Antibody Fv replacements against a Campylobacter peptidase M15C domain-containing protein

Target sequence: MTLGQNQEKFTQDLVQILNYLIDNGYTIRLGEVERTQAQQYLYIKEGKSKTYNSMHLKRCAADLHIFKGGEWLQSKTQLQSIGDYWESLDKNNKWGGNFKNFIDTPHFERQC

Starting Fv, with the heavy and light chains each numbered sequentially: VH: QITLKESGPTLVKPTQTLTLTCTVSGFSLTSNYVHWIRQPPGKALEWLGVIFSSGKARYNAAFMSRLTITKDNSKNQVVLTMNNMDPVDTATYYCARQRINRMYIDYWGQGTLVTVSS VL: DIQMTQSPSSLSASVGDRVTITCKASQDIFDSLAWYQQKPGKAPKLLIYDATKLQTGVPDRFSGSGYGTDFTFTISSLQPEDIATYFCQQYFSRPFTFGQGTKLEIK

Modelled complex:
């Protein structure tokens, strides 16, 4: 698949997870979607990221801030089923809560 | 009509491997999850694991070293494999459905009793 | 793991009585709680999901309430066909965990 086709598939999956969350009583605030190379370099210097190859650079990632009952859900345990749903949509989908070296629970991506 | 049916051996000897098959009807394994749950006699139900629509599986940490859940979408079958059976694993084993767009289990099989003894 | 504590473990009541069963979660599960009915030799049947929502085809004498950690299941007027074991299940986080069940009998 081309980069553009991967970006379009990511967007389709993003629509799916947003609908899933709303249907199951969650509310969402969108975080970062596209990140520039300059921002990525700054994030690495600040310890906010551990890679120069973020899917945010390719517009194949989005951060979702997920709430239920007014509570901001940030832990891996609280968000595990939502991460599972994301990864069930496509084999290339990875949830940041499952990252081994740097847990990033708001992060949802398509690896491409 | 949605159905799930567990099949396999009803008697297993200690140390042997248990293989159970869940045959499903009325829904697609490509848009639904299937869970395995067991109930030891006189005890609470225990969640064993789930296989997602994608074919990935997740397991209860207490059983993780001995469990494998696989599926065949075209045969409508989900297979539980549990190694090194022990008499404490005697239980009724259930498979159950979760729709991909819901968070709860809605349909269960009738269950199959598996006895582990010498 | 989230522990579900269900009470009572058994209950006898007369036809027409109001029956109440409780579940308590060891941590906040919001409304991610289901109630099931299971008759001997039969598959469990979903009655209530999201703590309070009645599954399609379930009589309205069954109800659920609660949010967070404390949940209640109620049968408003017990019928003879309601003899079963009832159990709660949380689905907020894995592993999914269950109450030990309440065996309901007619006096």
């Amino acid at each position: 698949m081309t980069l553009g086709q991967n970006q379009e598939k990511f967007t389709q999956d993003l629509v799916q997870i947003l609908n899933y969350l709303i249907d199951n009583g969650y509310t969402i605030r969108l975080g970062e979607v596209e990140r520039t190379q300059a921002q990525q370099y700054l994030y690495i210097k600040e310890g906010k990221s551990k890679t120069y190859n973020s899917m945010h650079l390719k517009r194949c990632a989005a951060d979702l801030h997920i709430f239920k009952g007014g509570e901001w859900l940030q832990s891996k345990t609280q968000l595990q089923s939502i991460g599972d749903y994301w990864e069930s949509l496509d084999k290339n989908n990875k949830w940041g809560g499952n990252f081994k070296n740097f847990i990033d629970t708001p992060h949802f991506e398509r690896q491409c | 009509q949605i159905t799930l049916k567990e099949s396999g051996p009803t008697l297993v000897k200690p140390t042997q491997t248990l293989t159970l098959t869940c045959t499903v009807s009325g829904f697609s394994l490509t848009s639904n999850y299937v869970h395995w749950i067991r109930q030891p006699p006189g005890k609470a139900l225990e969640w064993l694991g789930v296989i997602f629509s994608s074919g990935k599986a997740r397991y209860n940490a207490a059983f993780m070293s001995r469990l494998t859940i696989t599926k065949d979408n075209s045969k409508n079958q989900v297979v539980l494999t549990m190694n090194n059976m022990d008499p404490v694993d005697t239980a009724t084993y259930y498979c159950a459905r979760q729709r991909i767009n819901r968070m709860y289990i809605d349909y269960w099989g009738q269950g199959t009793l598996v006895t582990v003894s010498s | 793991d989230i522990q579900m504590t269900q009470s009572p473990s058994s209950l006898s009541a007369s036809v027409g009585d109001r029956v109440t069963i409780t579940c308590k979660a060891s941590q906040d599960i919001f409304d991610s709680l289901a109630w099931y009915q299971q008759k001997p030799g039969k598959a469990p049947k979903l009655l209530i999901y999201d703590a309070t929502k009645l599954q399609t085809g379930v009589p309205d004498r069954f109800s659920g309430s609660g949010y967070g950690t404390d949940f209640t299941f109620t049968i408003s007027s017990l019928q003879p066909e309601d003899i079963a074991t009832y159990f709660c299940q949380q689905y907020f986080s894995r592993p999914f965990t269950f109450g030990q069940g309440t065996k309901l009998e007619i006096k």

Every structure and every effect on binding described here is computed, not measured.

Trial 1. Light Asp31Asn is predicted to weaken binding greatly. The aspartate, in CDR-L1, forms a salt bridge with target Lys68, whereas the variant cannot be placed reliably on the target. Asparagine is nearly the same size but neutral, which suggests that the negative charge matters here. The starting Fv remains the working design.

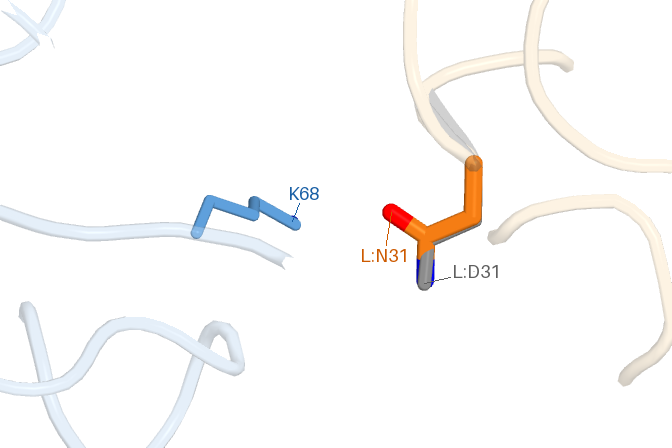
Light Asp31Asn overlaid on the earlier design's pose beside target Lys68, with the old side chain in gray, the new one in orange and the target in blue. These views use one predicted model apiece and draw its polar contacts as dashes; the text counts only contacts that most of the models share.

Trial 2. With light Asp31Glu, predicted affinity falls. Glutamate keeps both the charge and the salt bridge to target Lys68, and it costs less than asparagine does. Its extra methylene probably makes the pairing less well fitted or more costly to hold still, so aspartate stays.

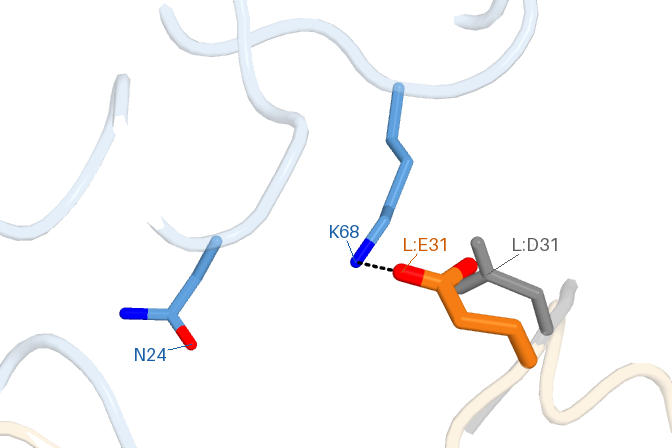
Light Asp31Glu with target Asn24 and Lys68.

Trial 3. Computed binding goes down sharply with light Phe30Asp. In the working design this CDR-L1 ring lies against target Lys68, Glu71 and Leu73, and without it the model finds no dependable binding arrangement. Aspartate removes a broad nonpolar surface and brings a negative charge toward target Glu71, either of which could contribute.

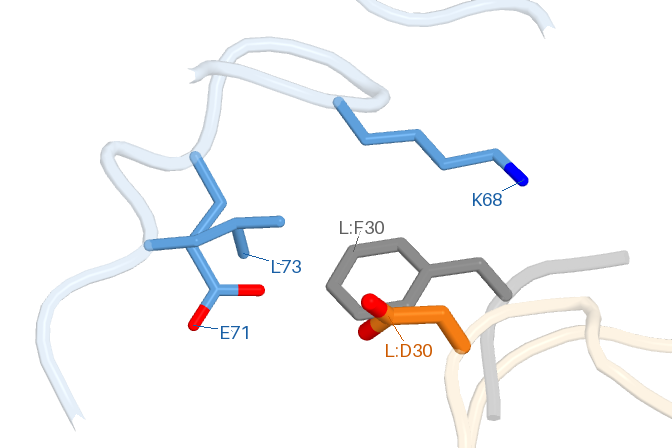
Light Phe30Asp with target Lys68, Glu71 and Leu73.

Trial 4. Light Ser93Glu is predicted to strengthen binding greatly, and it enters the working design. The CDR-L3 serine rests against target Thr77, while the longer glutamate reaches Gln78 as well. Nearby, light Phe30 picks up target Gly69, light Phe92 meets target Leu73, and light Arg94 meets target Ser81. In exchange, heavy Tyr33 and Ser54 stop packing against target Ser88, and heavy Arg58 loses its salt bridge to target Glu87. The glutamate forms no salt bridge with the target, so the benefit may come from a closer seating of the light chain.

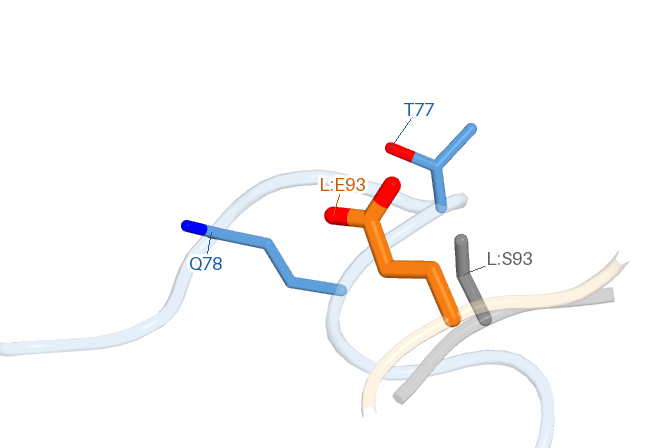
Light Ser93Glu with target Thr77 and Gln78.

Trial 5. Heavy Arg58Asn leaves predicted affinity about where it is. In the working design this CDR-H2 arginine now pairs with target Asp84, and asparagine makes no lasting contact in its place. The bridge appears dispensable, perhaps because light Arg94 also pairs with that aspartate. The arginine is retained.

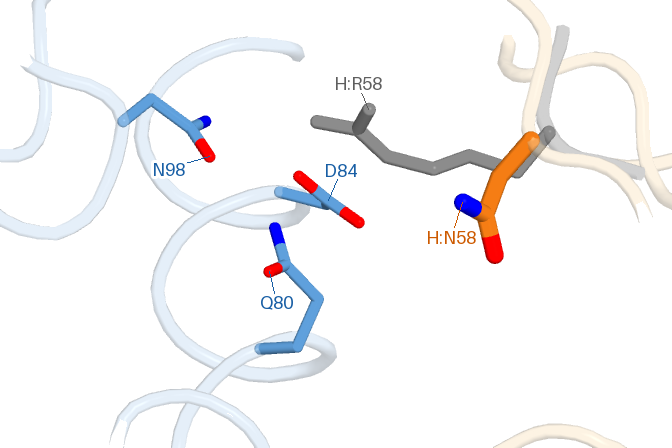
Heavy Arg58Asn with target Gln80, Asp84 and Asn98.

Trial 6. Light Asp31Tyr is predicted to impair binding severely. A bulky neutral ring takes the place of the carboxylate that pairs with target Lys68, and the modelled complex becomes uncertain. As with asparagine, the missing charge is a likely cause, and size may add to it.

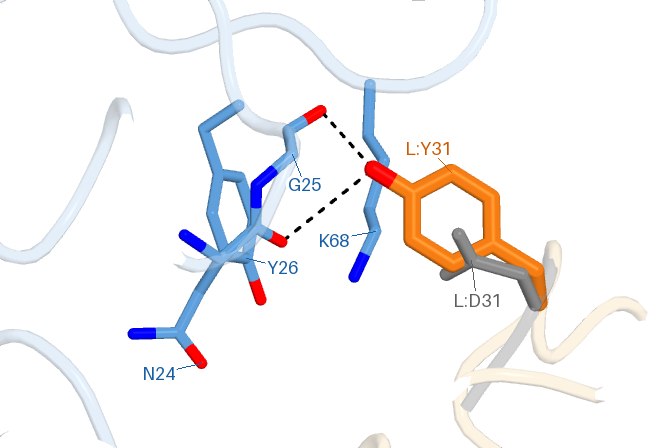
Light Asp31Tyr with target Asn24, Gly25, Tyr26 and Lys68.

Trial 7. Predicted affinity falls steeply with light Asp31Pro. Proline cannot supply the salt bridge to target Lys68, and the Fv has no trustworthy placement on the target. Proline also restricts the backbone and could distort CDR-L1, though the other neutral replacements fare badly without that restriction.

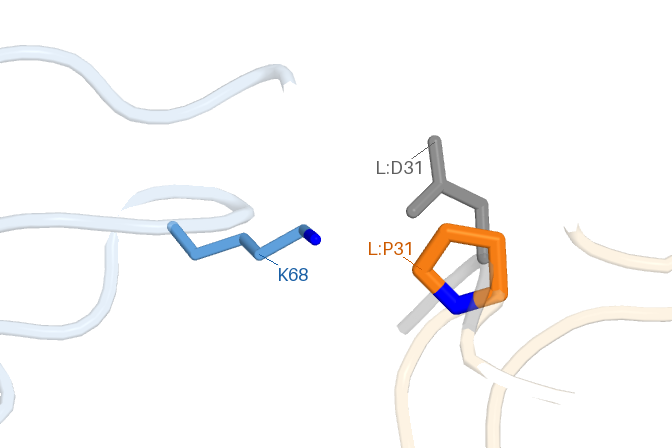
Light Asp31Pro with target Lys68.

Trial 8. With heavy Ser54Asn, computed binding goes up. The CDR-H2 serine only grazes target Ser88, whereas asparagine sits against it and hydrogen bonds to the backbone of target Glu87. The longer polar side chain plausibly spans a gap to this helix that serine leaves open. The replacement is carried forward.

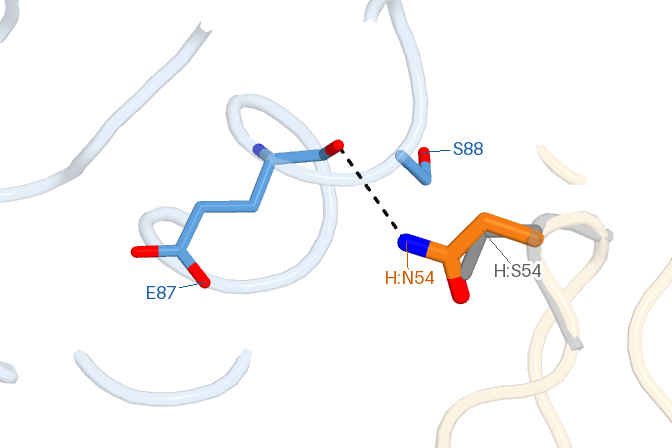
Heavy Ser54Asn with target Glu87 and Ser88.

Trial 9. Light Phe30Leu brings a large fall in predicted affinity. Phenylalanine covers target Lys68, Gly69 and Glu71, but leucine contacts only Leu73. Light Phe92 also loses target Leu73, and heavy Arg58 loses its salt bridge to target Asp84 and a hydrogen bond to Asn98. Hydrophobicity alone seems insufficient: the flat ring may both cover this target loop and help set the angle of the whole Fv. Phenylalanine stays.

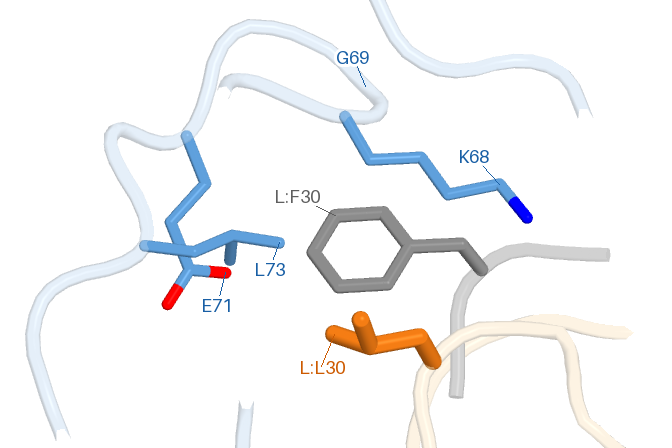
Light Phe30Leu with target Lys68, Gly69, Glu71 and Leu73.

Trial 10. Heavy Phe52Leu is predicted to improve binding and joins the working design. Both side chains lie against target Asp84 from CDR-H2. Meanwhile heavy Tyr33 loses its hydrogen bond to target Ser88, and heavy Asn54 loses its contacts with target Glu87 and Ser88. Leucine may fit more easily beside the helix, but the contacts, which show only losses, do not explain the gain.

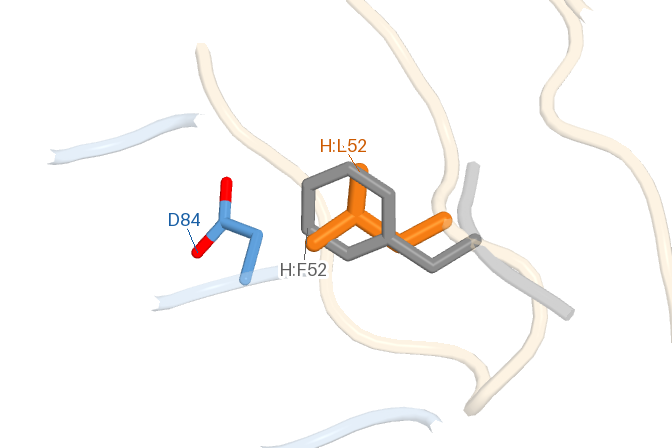
Heavy Phe52Leu with target Asp84.

Trial 11. Light Asp31Tyr, now made in the updated working design, again sends computed binding far down. The salt bridge to target Lys68 disappears, and tyrosine finds no stable contact to make up for it. The heavy chain replacements gained since trial 6 evidently do not relieve the dependence on this aspartate.

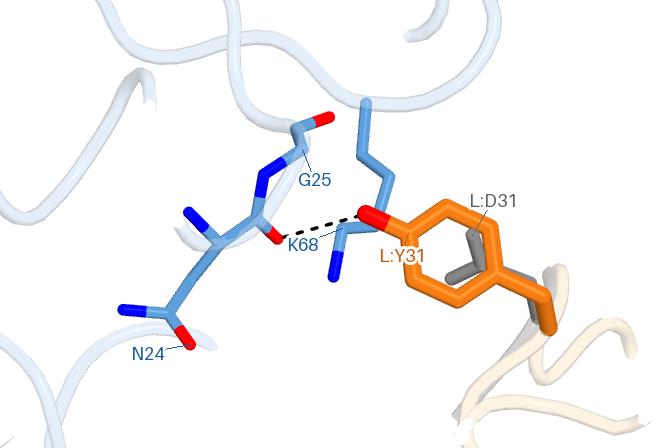
Light Asp31Tyr with target Asn24, Gly25 and Lys68.

Trial 12. Predicted affinity holds roughly steady with light Phe92Ala. The CDR-L3 ring leans on target Leu73 and Gln78, while alanine just brushes Gln78. Light Glu93, which has drifted from target Gln78 in the working design, regains that contact and may partly compensate. The ring is kept, although it seems much less important than the one at light 30.

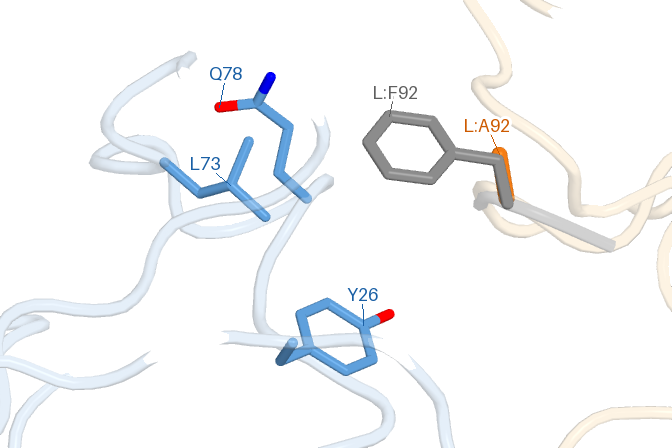
Light Phe92Ala with target Tyr26, Leu73 and Gln78.

Trial 13. Light Ser32Ile makes little difference to computed binding and is not adopted. This CDR-L1 serine hardly reaches target Lys68, and isoleucine makes fuller contact with it. Heavy Met103 also gains target Ile82, but light Phe30 loses target Gly69, so the changes may simply offset each other.

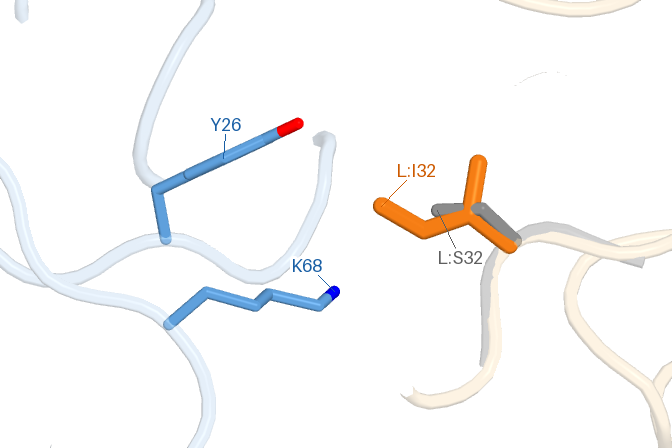
Light Ser32Ile with target Tyr26 and Lys68.

Trial 14. With heavy Ile100Asn, predicted affinity is about the same. The CDR-H3 isoleucine sits against target Tyr85, whereas asparagine makes only glancing contact with Tyr20, Tyr85 and Ser88. Since a polar side chain does about as well, this hydrophobic contact probably adds little on balance.

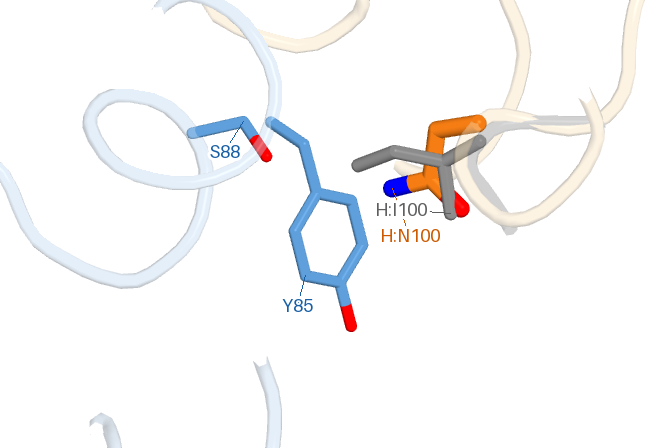
Heavy Ile100Asn with target Tyr85 and Ser88.

Trial 15. Computed binding stays level with heavy Ile100Met. The flexible methionine keeps isoleucine's contact with target Tyr85 and extends to Ser88, which heavy Asn54 also touches again. The wider contact brings no clear predicted benefit, so isoleucine remains.

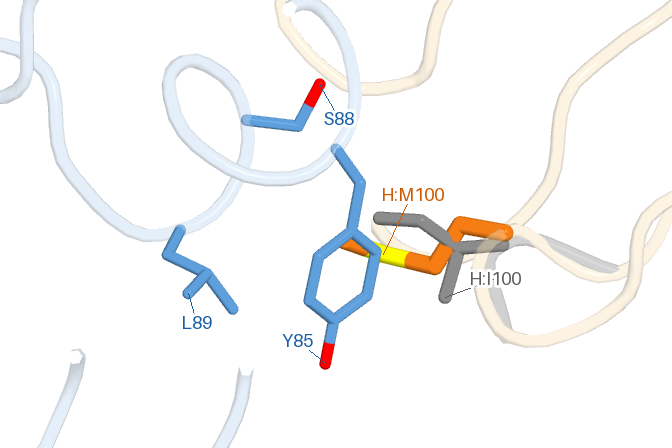
Heavy Ile100Met with target Tyr85, Ser88 and Leu89.

Trial 16. Heavy Ile100Leu is predicted to leave binding essentially unchanged and is not carried forward. Leucine meets target Tyr85 as its isomer does, and heavy Met103 adds a contact with target Ile82. Together with asparagine and methionine, this points to a position that tolerates differences in both shape and polarity.

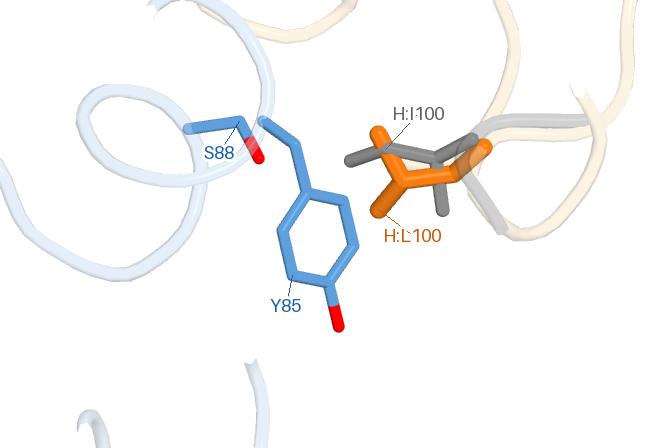
Heavy Ile100Leu with target Tyr85 and Ser88.

Trial 17. Heavy Leu52Arg is predicted to weaken binding greatly. Leucine rests against target Asp84, which might look like a partner for arginine, yet the variant yields no reliable model of the complex. Heavy Arg58 and light Arg94 already pair with that aspartate, so another long cation may bring crowding and repulsion. Leucine is kept.

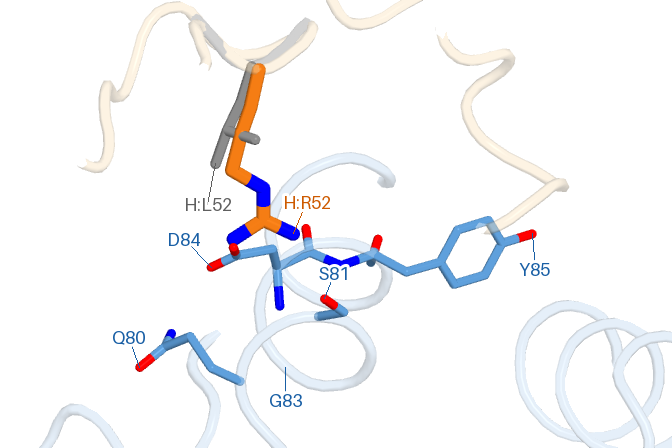
Heavy Leu52Arg overlaid on the earlier design's pose, with target Gln80, Ser81, Gly83, Asp84 and Tyr85.

The best design overall is the one from trial 10, which carries heavy Phe52Leu/Ser54Asn and light Ser93Glu. Its predicted affinity is far above that of the starting Fv, and its interface is modelled with confidence.

Final sequence: VH: QITLKESGPTLVKPTQTLTLTCTVSGFSLTSNYVHWIRQPPGKALEWLGVILSNGKARYNAAFMSRLTITKDNSKNQVVLTMNNMDPVDTATYYCARQRINRMYIDYWGQGTLVTVSS VL: DIQMTQSPSSLSASVGDRVTITCKASQDIFDSLAWYQQKPGKAPKLLIYDATKLQTGVPDRFSGSGYGTDFTFTISSLQPEDIATYFCQQYFERPFTFGQGTKLEIK

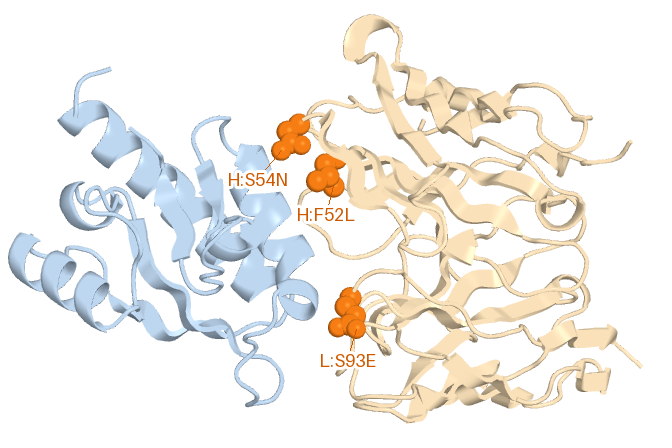
The whole final complex, with the target in pale blue, the Fv in pale orange and the side chains that differ from the start as orange spheres.

Against this target, the predictions favor above all an aromatic ring and a short acid in CDR-L1. Light Phe30 covers the target loop at Lys68, Gly69 and Glu71, and light Asp31 pairs with target Lys68. Along the target's helical surface, they favor glutamate at light 93 beside Thr77, leucine at heavy 52 against Asp84, and asparagine at heavy 54, although that asparagine's contacts do not persist in the final model.

The final interface also has heavy Met103 against target Tyr20, Asn24 and Tyr26, and a backbone hydrogen bond from heavy Asn101 to target Asn24. Salt bridges join heavy Lys56 to target Glu87 and light Arg94 to target Asp84. These positions are never varied, so their importance is untested. Heavy 58 and 100 and light 32 and 92 accept the replacements tried, showing that a contact gained or lost need not change predicted affinity.

The predictions argue against removing the charge at light 31 or lengthening its acid, against trading the ring at light 30 for leucine or aspartate, and against arginine at heavy 52, even with a target carboxylate close by.